The target is a DUF4252 domain-containing protein from Bacteroidales.

Target sequence: MKQKMRYILSALLLMVTISISAQEGLYIGDIFAHYGKRHGSTMVQLSADVLKAYDITLYKSLSFRPDASGPYNWTWIMACVDQDKHRAKKIKETVFDGNLKSGYYQLPQVKKGINRFILFKTDDKRKRATLIYIEGTLNSAELVSMLFSKK

Starting binder: NKLKEEFEKKAAKLYKRMKGVLEKRQYPGDDDNDDRYESLLFQLDVLEALDKRARRRSRSRSRSRSRSRS

Predicted starting complex, target first:
């Protein structure tokens, strides 16, 4: 295969990945794209009709096992979260032994009146993680109450 | 209705996966199955919390209509 053809195929793959990761302009979109269809992962998305009754416009959640090595390992996952975290208006985190265990991040609105939330949780050994992304008109107090009142 | 069916389908998927994890958990030190269970439970908890909120809002609207009719 000619070298020019390989560069074109690589660019097309990158453009597809960029389109998926451009989900509302968030780096965590790359986590969903890479891990969403993996064996051992469990991804849940809700349809628009369902979301309307809950005051949300988008719901995606993912349970996944971070790669132990390679380019999409824990370090890369944290880089995605950290990039999106820098824009957060509200942050609530639990840290254990220097490592993030859970995170709640409210991001700035892109669409008027639509709040954006990232929820991240992992175990102490960082072998399994949960990522949840929610867009909607519900406020942060309701979401915080849902996530942190169970303790 | 269609809203309830979609929620139940997604919750049933999570529930089935959690049951499968419990059935596989038969030896000490199988931390991955424990972590998978907790991760799936967190997803389910969030879905159930959203549903509980929606039901409270639906009930509140119904009570308001009932008062206006009586």
């Amino acid at each position: 295969m000619k070298q020019k053809m390989r560069y074109i195929l690589s660019a097309l793959l990158l453009m597809v990945t960029i389109s998926i990761s451009a989900q509302e302009g968030l780096y965590i979109g790359d986590i969903f794209a890479h891990y969403g269809k993996r064996h051992g992962s469990t991804m849940v998305q809700l349809s628009a009709d369902v979301l309307k009754a809950y005051d949300i416009t988008l719901y995606k959640s993912l349970s996944f096992r971070p790669d132990a090595s390679g380019p999409y390992n824990w370090t890369w996952i944290m880089a995605c979260v950290d990039q999106d975290k820098h824009r957060a208006k509200k942050i609530k985190e639990t840290v254990f032994d220097g490592n993030l265990k859970s995170g709640y991040y409210q991001l700035p609105q892109v669409k008027k009146g639509i709040n954006r939330f990232i929820l991240f949780k992992t175990d102490d050994k960082r072998k399994r993680a949960t990522l949840i992304y929610i867009e909607g008109t519900l406020n942060s107090a309701e979401l915080v109450s849902m996530l942190f009142s169970k303790k | 209705n269609k809203l309830k069916e979609e929620f139940e389908k997604k919750a049933a998927k999570l529930y089935k996966r959690m049951k499968g994890v419990l059935e596989k958990r038969q030896y000490p030190g199988d931390d991955d199955n424990d972590d998978r269970y907790e991760s799936l439970l967190f997803q389910l908890d969030v879905l159930e919390a959203l549903d509980k909120r929606a039901r409270r809002r639906s009930r509140s609207r119904s009570r308001s209509r009932s008062r206006s009719r009586s």

All structures and binding effects described here were computed, not measured.

## Variant 1: A54->F

Binder A54, in the second helix, rested against target Y54. Binding computed for A54->F was essentially unaltered from the starting design. The ring reached target A53 as well, but binder R53 stopped packing against target D55, perhaps offsetting the gain.

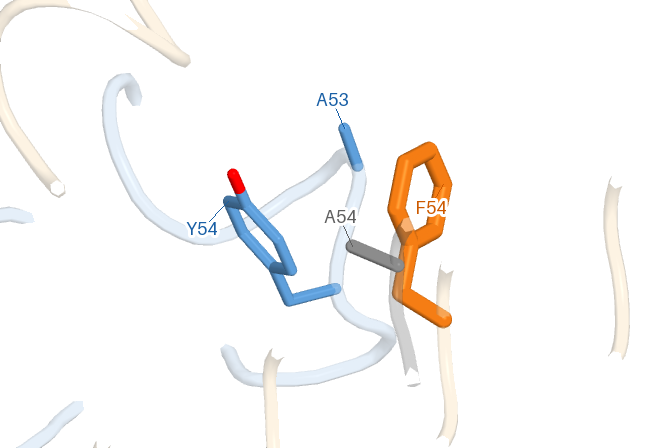
A54->F beside target A53 and Y54, with the old side chain gray, the new one orange and target residues blue. Dashes in these pictures mark polar contacts in a single prediction; the description keeps to bonds found in a majority of the models.

## Variant 2: K2->R

Binder K2, in the first helix, had no stable target contact. Under K2->R, predicted affinity held steady. Arginine found no partner either, which probably explains the tie.

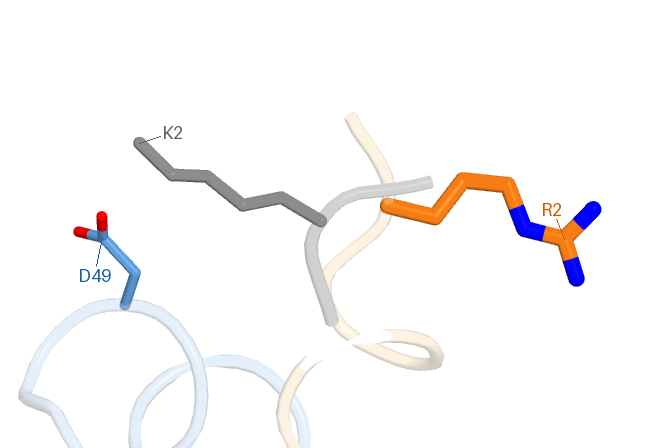
K2->R, shown with target D49.

## Variant 3: F42->T

Binder F42, in the second helix, lay against target K121, T130, I132 and L147. Against the starting design, the F42->T variant tied on modelled affinity. Threonine kept only K121 and T130, suggesting that the ring's further reach was dispensable.

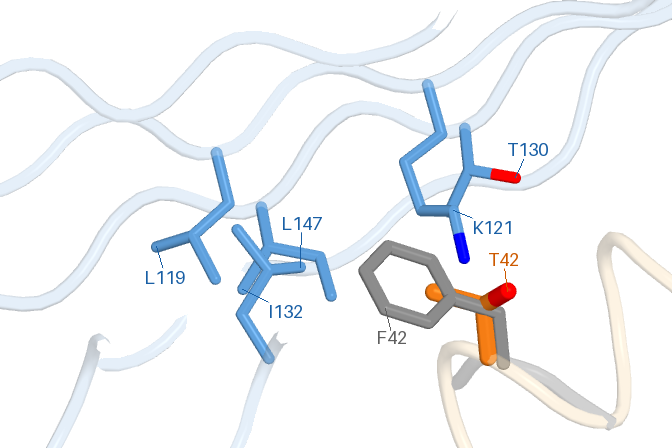
F42->T among target K121, T130, I132 and L147.

## Variant 4: K24->I

K24, in the binder's strand, made no lasting contact with the target. Tighter binding was computed for K24->I, and this variant became the current lead. The pose shifted: isoleucine packed against target V44, binder R25 paired its backbone with target M43, and the first helix gave up some contacts. A nonpolar, beta-branched residue suits a strand and may have encouraged this pairing.

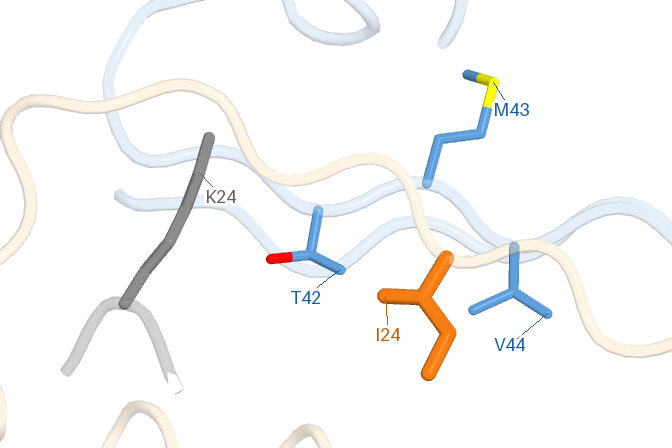
K24->I near target T42, M43 and V44, with the old binder overlaid on the new pose.

## Variant 5: D35->I

Binder D35, in the second helix, formed salt bridges with target R65 and R128. Under D35->I, predicted affinity rose, and the substitution joined the current lead. Isoleucine lay against target D123 and K127. Packing against their aliphatic portions, with no negative charge near D123, plausibly outweighed the salt bridges.

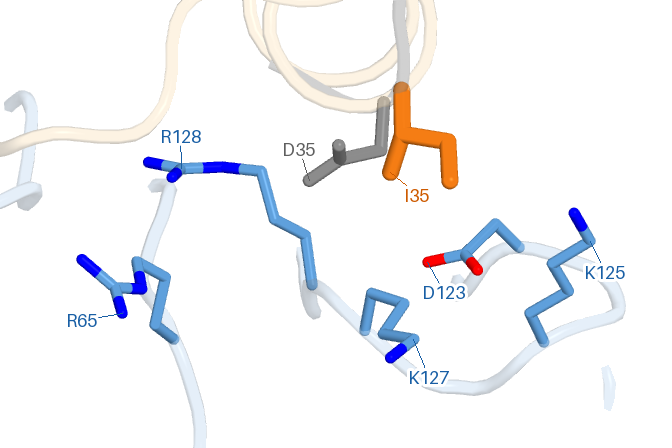
D35->I among target R65, D123, K127 and R128.

## Variant 6: P28->Q

Binder P28, in the loop after the strand, made backbone hydrogen bonds to target H39 and G40. Against the current lead, the P28->Q variant lost heavily on predicted affinity. Both bonds survived, and the only contact lost was between binder Q43 and target V44, which hardly explains the drop. Proline's rigidity may have held the loop in shape.

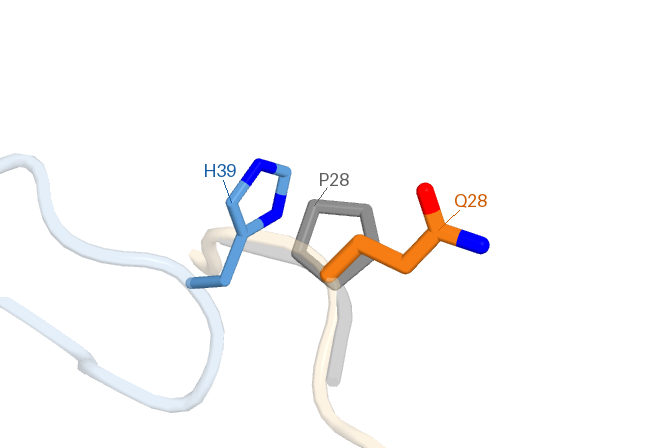
P28->Q beside target H39.

## Variant 7: I35->S

I35, in the binder's second helix, touched target D123 and K127. Much weaker binding was computed for I35->S. Serine hydrogen-bonded to D123, but the packing disappeared, as did bonds from binder P28 and Q43 to the target backbone. Since isoleucine outranked both aspartate and serine, this site appeared to prefer nonpolar bulk.

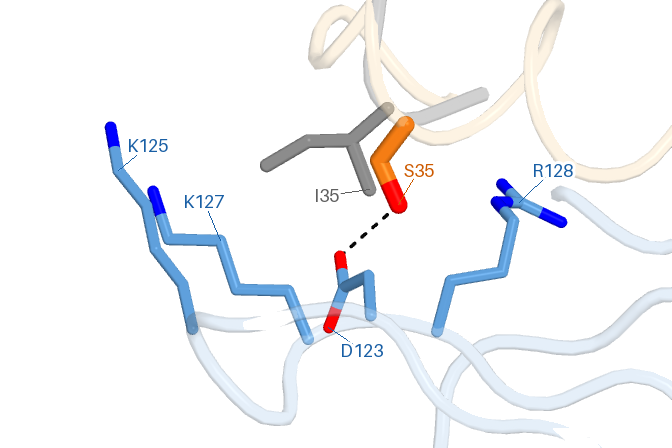
I35->S near target D123, K125, K127 and R128.

## Variant 8: R25->N

R25, in the binder's strand, paired with the backbone of target M43. Under R25->N, modelled affinity stayed about level. Asparagine preserved the pairing, probably because a main-chain hydrogen bond asks little of the side chain.

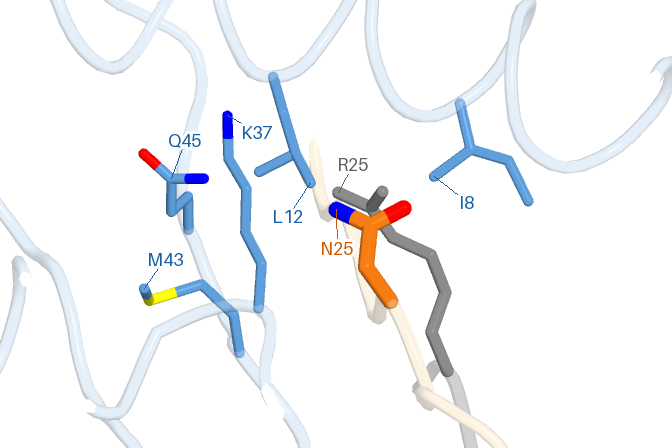
R25->N with target K37, M43 and Q45.

## Variant 9: L47->R

Binder L47, in the second helix, nestled against target L46 and Y59. The L47->R variant fell far behind the current lead on predicted affinity. The complex could not be modelled reliably, so no new contacts could be assigned. Forcing a charge into a hydrophobic patch was the likely cost.

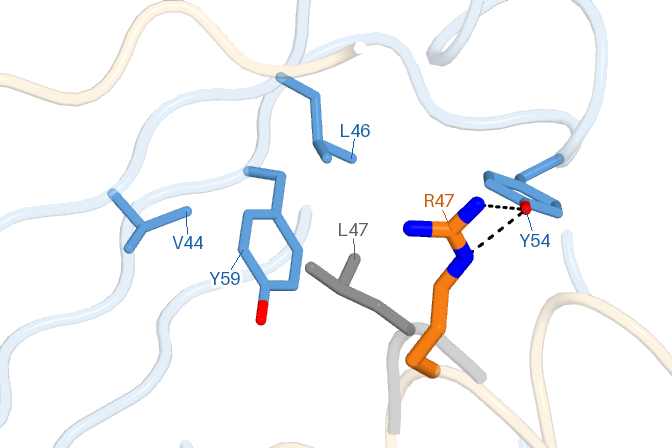
L47->R with target V44, L46, Y54 and Y59.

## Variant 10: V21->G

Binder V21, in the loop before the strand, touched target S47 and V50 and shared a backbone hydrogen bond with S47. Computed binding was tighter for V21->G, which was carried into the current lead. Glycine kept the bond, while binder M18 took up packing against target V50. Removing the side chain may have let the loop turn more easily and made room for methionine.

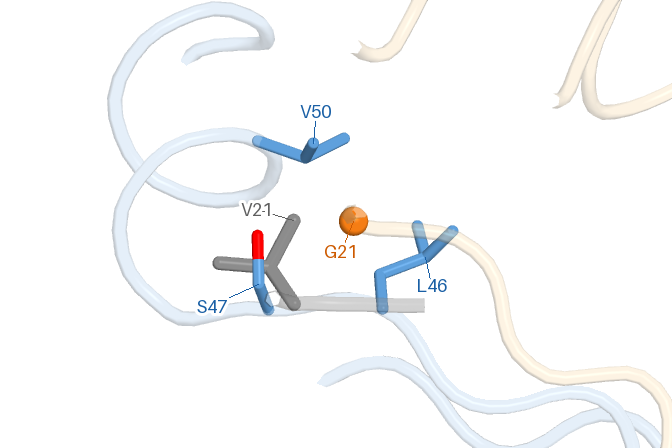
V21->G beside target L46, S47 and V50.

## Variant 11: E38->F

Binder E38, in the second helix, only grazed target D123. Under E38->F, expected affinity scarcely moved. The ring met target K121, but leaning on a flexible lysine apparently added little.

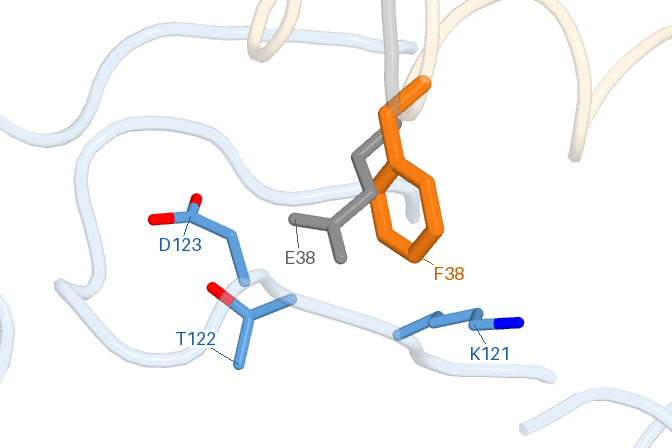
E38->F near target K121, T122 and D123.

## Variant 12: Q26->P

Q26, in the binder's strand, rested on target T42. Against the current lead, the Q26->P variant lost on modelled affinity. Proline merely brushed target S41 and T42, and binder Y27 lost its backbone bonds to target G40 and S41. Proline, with its restricted backbone and missing amide hydrogen, probably distorted the strand.

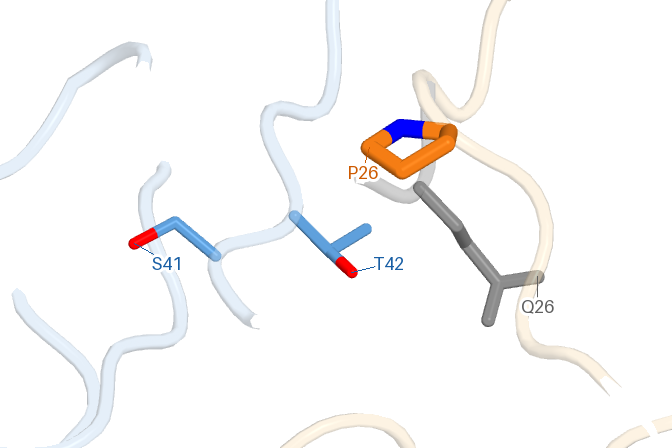
Q26->P beside target S41 and T42.

## Variant 13: V46->L

Binder V46, in the second helix, sat among target L119, I132 and L147. Binding computed for V46->L was about the same. Leucine touched target I132 and M146, seemingly trading one set of hydrophobic contacts for a comparable one.

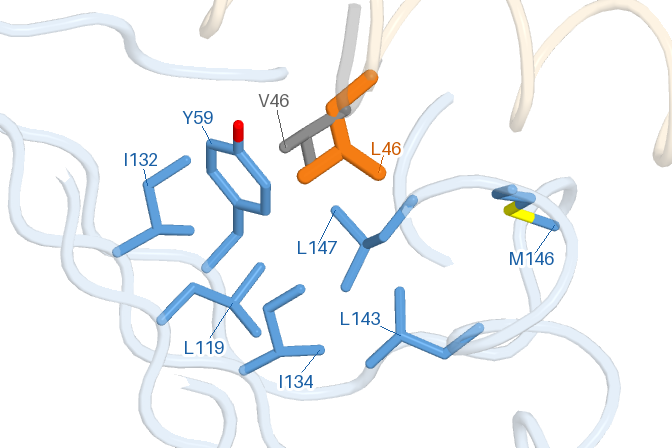
V46->L among target L119, I132, M146 and L147.

## Variant 14: Q26->K

The current lead still had Q26 in its strand, against target T42. Under Q26->K, predicted affinity went down. Lysine touched T42 too, so the contacts offered no explanation.

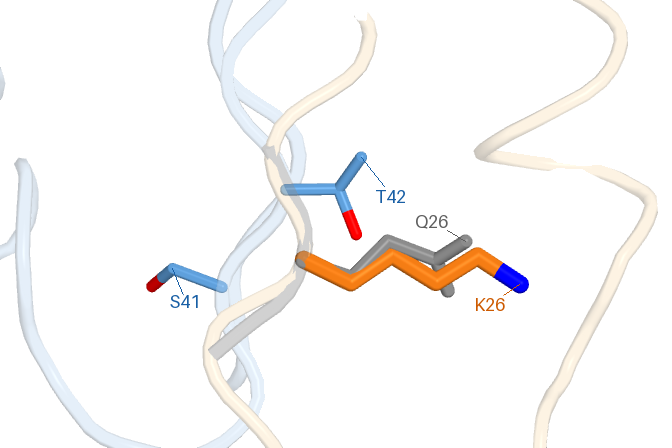
Q26->K next to target S41 and T42.

## Variant 15: R25->Y

Binder strand residue R25 met target M43 through its backbone. The R25->Y variant tied with the current lead on predicted affinity. Tyrosine retained that bond and added packing against target Q45. As with asparagine, the backbone seemed to matter more than the side chain.

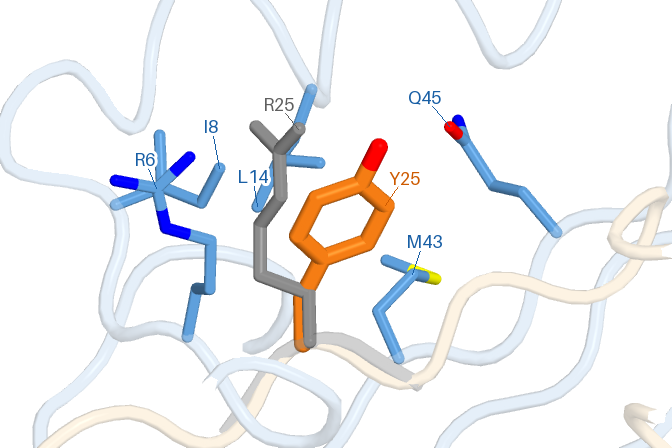
R25->Y near target M43 and Q45, with the old binder overlaid on the new pose.

## Variant 16: F42->K

In the current lead's second helix, F42 touched target K121, T130 and I132. Computed binding was largely unchanged for F42->K. Lysine kept the K121 and T130 contacts, as threonine had, again suggesting that an aromatic ring was unnecessary.

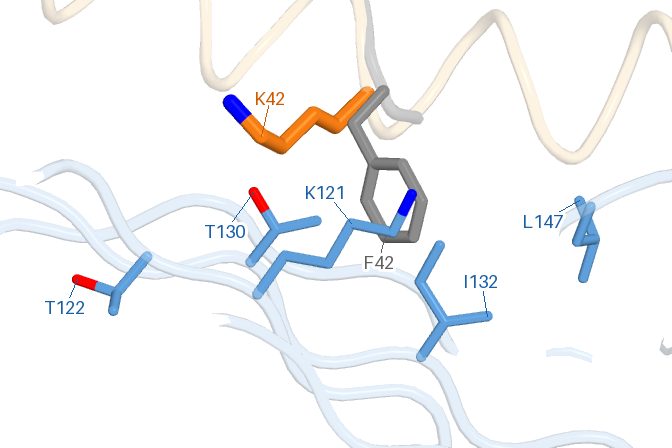
F42->K among target K121, T130, I132 and L147.

## The final design

The best design was variant 10, carrying V21->G + K24->I + D35->I. Its predicted binding was far better than that of the starting design.

Final binder: NKLKEEFEKKAAKLYKRMKGGLEIRQYPGDDDNDIRYESLLFQLDVLEALDKRARRRSRSRSRSRSRSRS

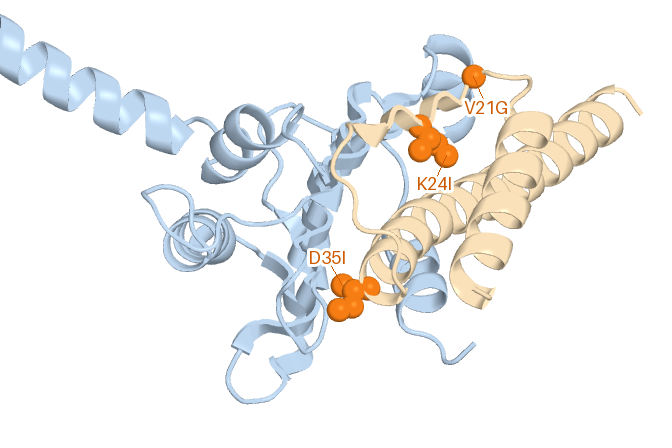
The final complex, with the target pale blue, the binder pale orange and side chains that differ from the start as orange spheres.

## What the target wants from a binder

The predictions favor a binder that pairs a strand and its flanking loops with target residues 39 to 47 and lays a helix alongside. Along the binder's pairing segment, they prefer glycine at 21, glutamine at 26 and proline at 28. They also prefer isoleucine to lysine at 24, perhaps for its effect on the strand, since its packing against target V44 was not evident in the final model.

On the binder's helix, they favor nonpolar bulk at 35, facing target D123 and K127, and leucine at 47, facing target L46 and Y59. Binder V46 and L50 add hydrophobic packing, S39 and Q43 supply hydrogen bonds, and R53, R56 and R57 form salt bridges with acidic target residues, although of these only V46 was varied.

Binder positions 2, 25, 38, 42, 46 and 54 tolerated the substitutions tried, and new aromatic contacts brought no clear predicted gain. The predictions argue against proline or lysine at binder position 26, and most strongly against glutamine at 28, serine at 35 and arginine at 47.